User: The target is a fimbrial protein from Klebsiella.

Target sequence: MKSELIHVNVPLGEHNKREFSGAGTGTGWQTFNIGLNCDQNARINVRIDATADSDAGVPGIIKLDSDPANASGVGVQLWYRNENSPVQFGQDRYYWTSSTGGNEIIQLQARYYQTTQGITAGKANATATFTLTYK

Starting nanobody, numbered sequentially along the chain: QVQLQESGGGLVQAGGSLRLSCAASGSTSSILAMGWYRQAPGKEREFVAGIYSNDLTDYADSVKGRFTISRDNDTVYLQMNSLKPEDTAVYYCAAATKLYGIIEDSMDYWGQGTQVTVSS

Here is the predicted structure of the unmutated complex.
């Protein structure tokens, strides 16, 4: 039984507040990946932990890391790319079985997401922790 | 050790088509993704298209609908249609054998590049 804690840097780029057209909208998606090499028939489970943005009203929005220079009115939206579904933080979920073994890819996508009507410029870093369990 | 050999670059008129090829050799079973990048004079290298070992694909917005990445075993192709002068650049093939993060940060093997020139 193996568990891994993954740290991944995902640059989402600089964005102008003009790119946001209201609460519930976001920037373009950025794909990012976690590559694995699995034994045959390994079952891959994923848990993603983050502080959810309480202003967002939908699942999968990470609250920005605390910083006095932060932007306001935005969070980081996190989805499973190949399922096109929001991440639910704090849940240990089955992802995939590597029936043949070998290379497998957990694919995710992230973007900035407008959580409130108004936005102020600033830093926009967010943190999520990925725990992978597979056997 | 992965080696990448590009081919197919050249001069083409605007509106024309060109197909790039990239043959991978060496430890190709370790490749998790391959892709194409381009660098125009005075600009930073930019992502064009990528294909993952599970056959999912990604495209830069500037080429969506015009370019198609595909794979046949260890050879990756970039079909470039409706070419514009803005597509003029050196095109580089790249491969990732470790994939943690965005595809651009993950590429650890690069070809020497092939010139594509689109005349008006």
């Amino acid at each position: 039984m193996k568990s891994e804690l993954i740290h991944v840097n995902v640059p989402l780029g600089e964005h102008n507040k003009r790119e946001f057209s209201g609460a519930g909208t976001g920037t373009g998606w950025q794909t990012f990946n976690i590559g694995l090499n699995c034994d045959q028939n390994a079952r891959i489970n994923v848990r993603i932990d983050a502080t959810a943005d309480s202003d967002a009203g939908v699942p999968g929005i990470i609250k920005l890391d605390s910083d006095p220079a932060n932007a306001s009115g935005v969070g980081v939206q996190l989805w499973y790319r190949n399922e096109n579904s929001p991440v639910q933080f704090g849940q240990d979920r089955y992802y995939w079985t590597s029936s043949t073994g070998g290379n497998e890819i957990i694919q995710l996508q992230a973007r900035y997401y407008q959580t409130t009507q108004g936005i102020t410029a600033g830093k926009a870093n967010a943190t999520a922790t990925f725990t992978l369990t597979y056997k | 050790q992965v080696q990448l050999q590009e081919s197919g670059g050249g001069l083409v008129q605007a509106g024309g088509s060109l197909r790039l090829s990239c043959a991978a050799s060496g430890s190709t079973s370790s490749i998790l993704a391959m892709g194409w990048y381009r660098q125009a004079p005075g600009k930073e290298r930019e992502f064009v298209a990528g294909i993952y070992s599970n056959d999912l694909t990604d495209y830069a917005d500037s080429v969506k609908g015009r370019f198609t990445i595909s794979r046949d075993n260890d050879t990756v192709y970039l079909q470039m249609n409706s070419l514009k002068p803005e597509d003029t650049a050196v095109y580089y093939c790249a491969a990732a054998t470790k994939l943690y993060g965005i595809i651009e940060d993950s590429m650890d093997y690069w070809g020497q590049g092939t010139q594509v020139t689109v005349s008006s």

All structures here, and all verdicts on whether binding rises, falls or holds, are computed rather than measured.

Would replacing two binder residues, I31N and Y52S, be a step backward?

Model: Yes, predicted binding worsens sharply. In the binder, I31 of CDR1 only grazes target N103, while Y52 of CDR2 rests against target N33 and I105. The variant has no reliable pose. Losing the broad aromatic ring is a plausible cause, but the two replacements can't be separated. The starting design remains the template, the best so far on which each step builds.

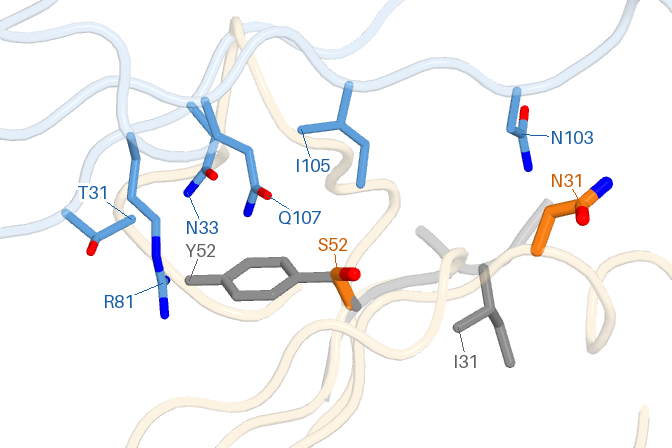
I31N and Y52S laid onto the template's pose near target N33, N103 and I105, with old side chains gray, new ones orange and target residues blue. The close-ups each come from a single predicted structure, whose polar contacts are dashed; the discussion ignores those that don't recur across predictions.

User: Do Y100L and I102F together give a gain of affinity?

Model: No, they greatly reduce predicted affinity. Both sit in CDR3, where Y100 leans on target I6 and I102 nestles against target P11 and Q30. The new side chains are hydrophobic but differently shaped, and the variant can't be placed with confidence. Either could be responsible, and the pair is dropped.

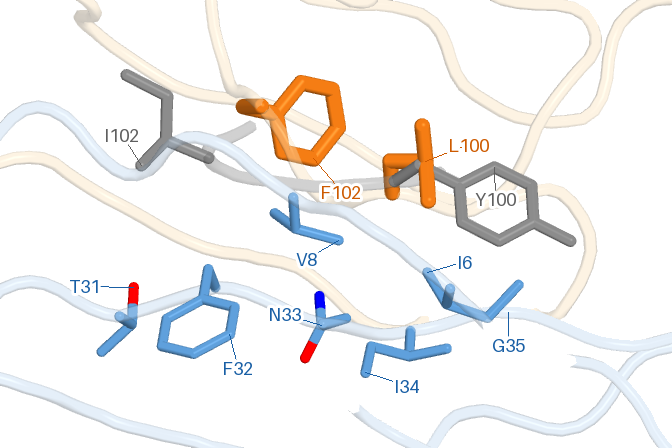
Y100L and I102F, with target I6, V8 and the stretch from T31 to G35.

User: Does combining L32E with Y52F improve binding, or is it a liability?

Model: It's a major predicted liability. L32 in CDR1 lies against target N103, and Y52 covers target N33 and I105, but no dependable arrangement emerges for the variant. Glutamate brings a charge that is costly to bury, while phenylalanine keeps the ring and loses the hydroxyl. This step can't apportion the blame, and neither is kept.

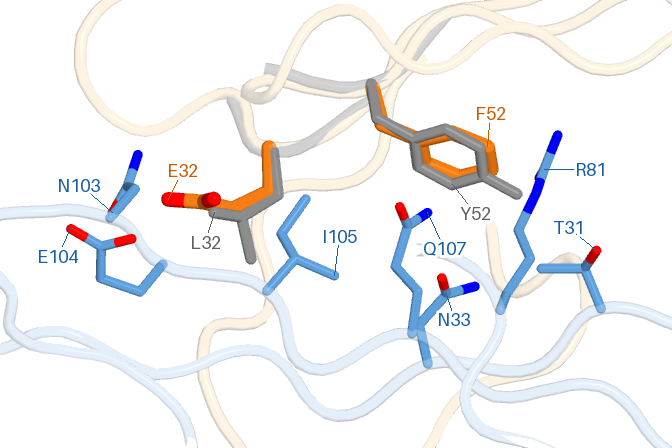
L32E and Y52F laid onto the template's pose near target N33, N103, E104 and I105.

User: Would I102F alone set this binder back?

Model: Yes, modelled binding worsens greatly. The isoleucine's fit against target P11 and Q30 gives way to an uncertain pose, perhaps because that spot suits a compact, branched side chain better than a rigid ring. I102F is discarded, and it could by itself account for the loss seen when it accompanies Y100L.

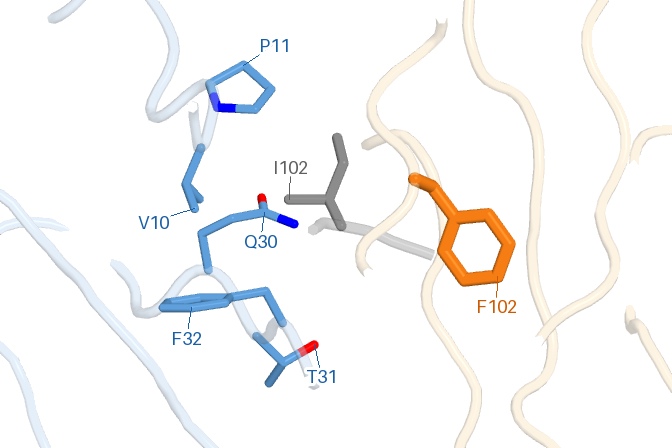
I102F, with target V10, P11, Q30 and F32.

User: Is L32Q a gain-of-affinity replacement?

Model: No, computed affinity falls steeply, so leucine stays. Its contact with target N103 has no trustworthy counterpart in the variant. Glutamine is uncharged, so charge isn't needed to upset this position. Together with the L32E pair, this suggests a preference for a nonpolar side chain, even beside a polar target residue.

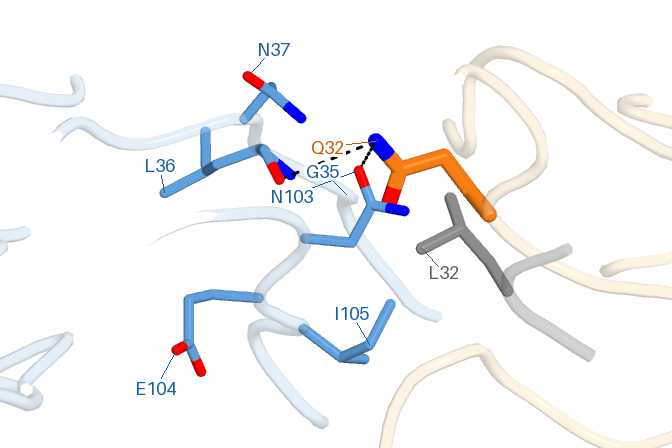
L32Q, with target G35, N37, N103 and I105.

User: Does L99F help binding, or is it a liability?

Model: It's a severe liability in the predictions. L99 in CDR3 has two jobs: its side chain sits against target N33 and I105, and its backbone hydrogen-bonds to that of target G35. With phenylalanine, the binding mode is unresolved. The larger ring may hold the two backbones apart, and the template keeps leucine.

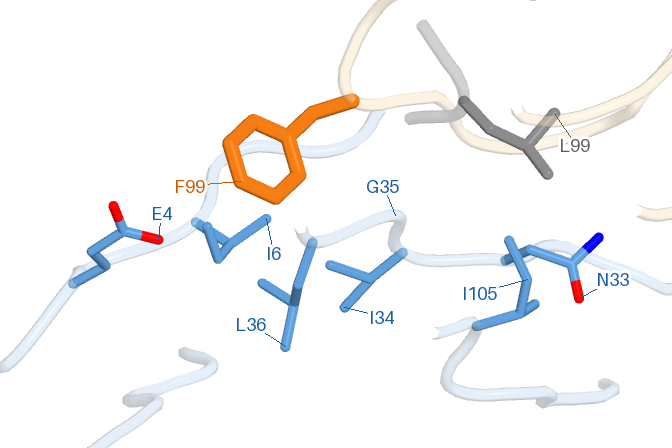
L99F, with target N33, I34, G35 and I105.

User: Would G101H be a step backward?

Model: Yes, a long one for predicted binding. The backbone of G101 in CDR3 hydrogen-bonds to target N33, including a backbone-to-backbone bond, whereas the histidine variant finds no convincing position. Glycine has no side chain and adopts angles that other residues resist, and either property could permit this close approach. G101 stays.

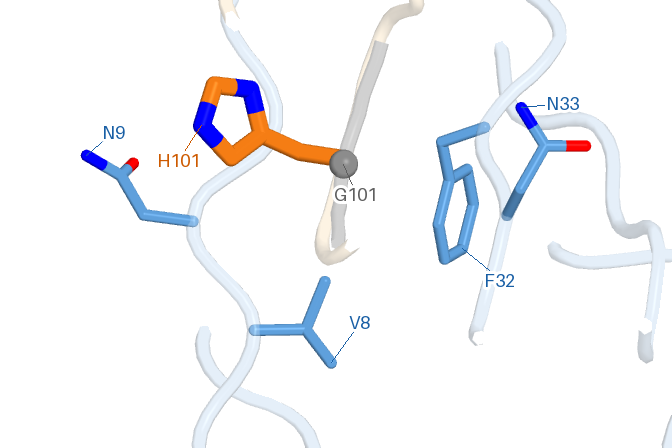
G101H, with target V8, N9, F32 and N33.

User: Does G101N bring a gain of affinity?

Model: No, expected affinity drops heavily, and it is set aside. Asparagine is smaller than histidine and tolerates some glycine-like backbone angles, yet the model can't confidently recover the bonds to target N33 or any alternative. Even a modest side chain may be too much here.

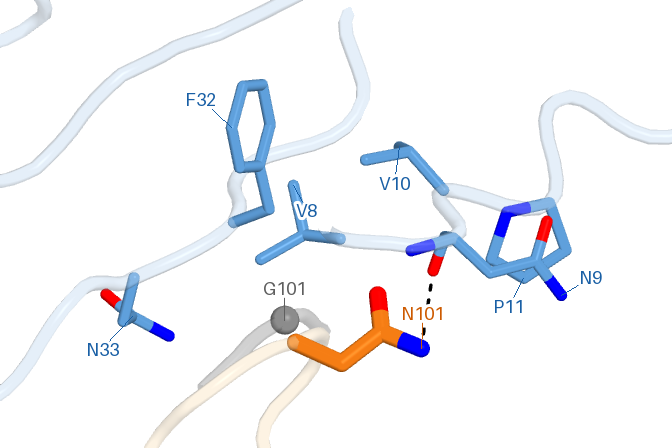
G101N, with target V8 through P11, F32 and N33.

User: Is L99S an improvement or a liability?

Model: A large predicted liability, so the template is unchanged. Serine could in principle keep the backbone bond to target G35, but it is too short to cover target N33 and I105 as leucine does, and no credible pose results. With phenylalanine also losing, the position seems to need a medium-sized hydrophobic side chain.

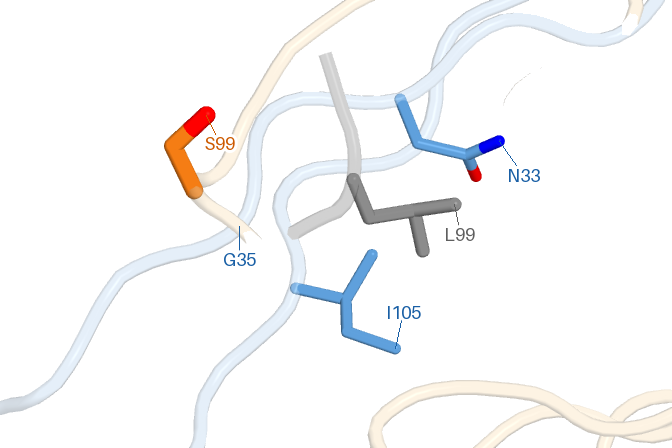
L99S laid onto the template's pose beside target N33, G35 and I105.

User: Would Y100M with I102F move the binder backward?

Model: Yes, computed binding is far worse. The original residues meet target I6, P11 and Q30, while the variant's placement is too uncertain to assign contacts. Since I102F is very damaging alone, this says little about the flexible methionine at binder position 100. Neither carries forward.

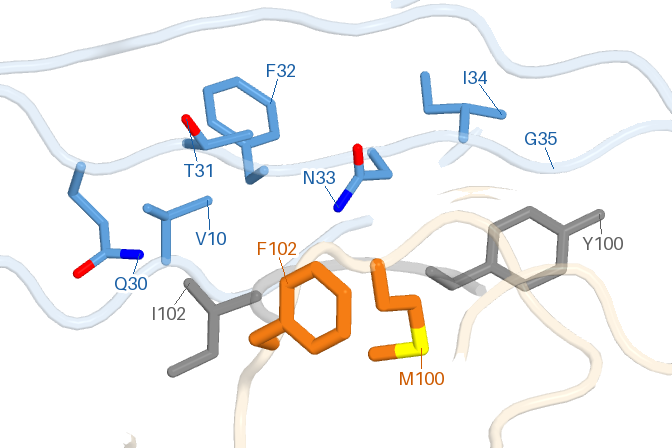
Y100M and I102F laid onto the template's pose near target V10 and Q30 through G35.

User: Is G101F a gain-of-affinity replacement?

Model: No, it cuts predicted affinity drastically. The glycine's hydrogen bonds to target N33 are replaced by no well-defined interface. Polar and hydrophobic side chains both lose here, which points to limited room or backbone geometry more than polarity. The template keeps glycine.

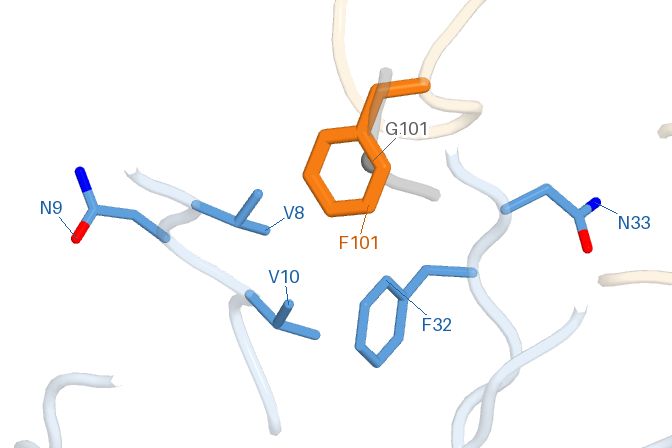
G101F, with target V8, N9, V10, F32 and N33.

User: Does I103H in the binder improve binding, or is it a liability?

Model: It's a serious modelled liability and isn't retained. I103 in CDR3 merely brushes target N33, yet the histidine variant has no reliable pose. So slight a contact doesn't explain the loss. Isoleucine might instead support the loop's shape.

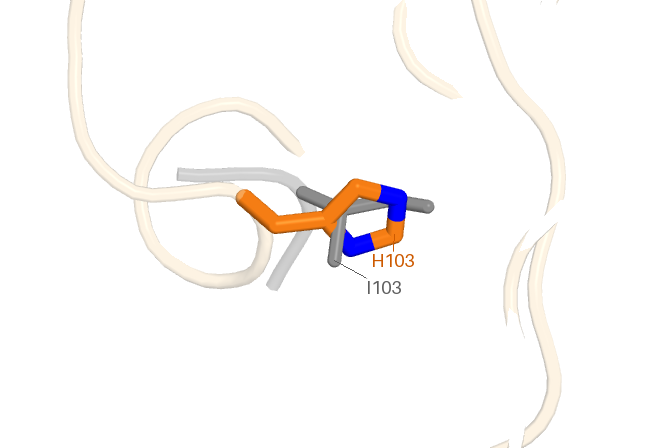
I103H, with no target residue close enough to be drawn.

User: Would S30T with I102Q be a step backward?

Model: Yes, predicted binding worsens, though less drastically than in the earlier steps. Binder S30 in CDR1 skims target N103, I102 fits against target P11 and Q30, and the variant's pose is doubtful. Threonine adds only a methyl group, whereas glutamine makes a hydrophobic contact polar. That makes I102Q the likelier cause, though it isn't isolated. Both are left behind.

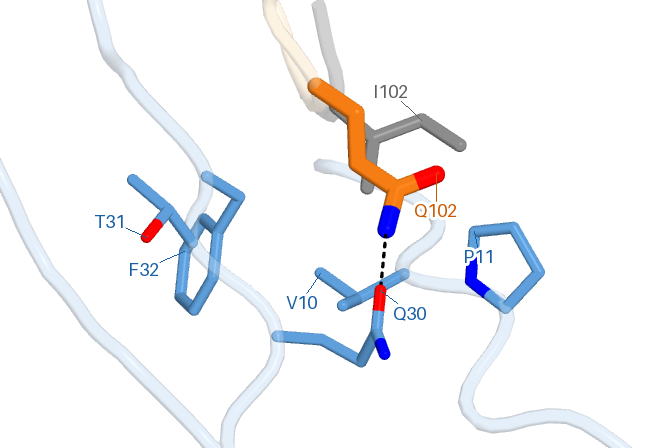
I102Q, with target V10, P11, Q30 and F32.

User: Do S30R and L56F together give a gain of affinity?

Model: Yes, predicted affinity improves, and this variant becomes the template. Binder R30 only skims target N103, as serine does. In CDR2, L56 scarcely reaches target Q107, but F56 lies against target R81, and aromatic rings pair well with arginine's flat, charged end. The backbone of binder I31 also gains a hydrogen bond to target N103. Either replacement, or both, may supply the benefit.

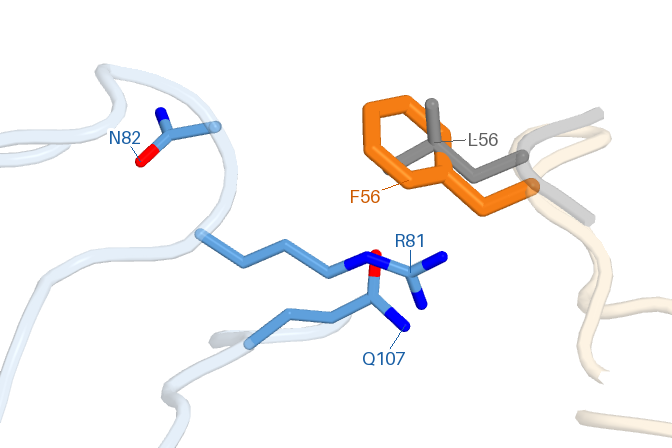
L56F, with target R81, N82 and Q107.

User: Does Y100L on this template improve binding, or is it a liability?

Model: It improves predicted binding and is carried forward. Tyrosine leans on target I6, whereas leucine settles against target V8 and I34. A smaller aliphatic side chain probably fits those hydrophobic neighbors more snugly. This supports I102F as the problem in the earlier pairing, although the template has changed since then.

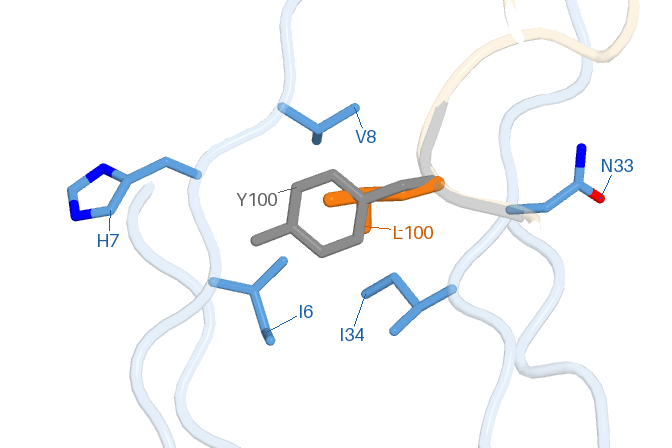
Y100L, with target I6, H7, V8, N33 and I34.

User: Which design is best overall, and what does this target want from a binder?

Model: The best carries S30R, L56F and Y100L. It is predicted to bind far better than the starting nanobody, with moderate confidence in its interface.

Final sequence: QVQLQESGGGLVQAGGSLRLSCAASGSTSRILAMGWYRQAPGKEREFVAGIYSNDFTDYADSVKGRFTISRDNDTVYLQMNSLKPEDTAVYYCAAATKLLGIIEDSMDYWGQGTQVTVSS

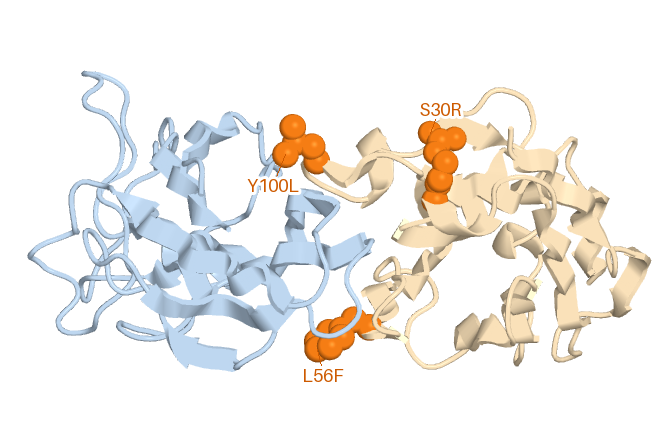
The whole final complex, with the target pale blue, the binder pale orange and side chains that differ from the start as orange spheres.

The predictions favor a CDR3 lying along the target strand from Q30 to G35, held by backbone hydrogen bonds from binder L99 to target G35 and from binder G101 to target N33. Its preferred side chains are aliphatic: L99 against target N33 and I105, L100 against target V8 and I34, and I102 against target P11 and Q30. Binder position 101 favors glycine, and 103 favors isoleucine over histidine despite little contact.

In CDR1, nonpolar L32 meets target N103 and I105, and the backbone of S29 bonds to target N103. In CDR2, Y52 covers target N33 and I105, and N54 hydrogen-bonds to target Q107. Target R81 receives a salt bridge from binder D58, a backbone hydrogen bond from T57 and the ring of F56, which also reaches target N82. The case for Y52, F56 and R30 rests on paired replacements, and S29, N54, T57 and D58 are never varied.

In the binder, the predictions argue against adding a side chain at 101, placing phenylalanine at 99 or 102, and putting polar residues at 32, 99 or, less certainly, 102.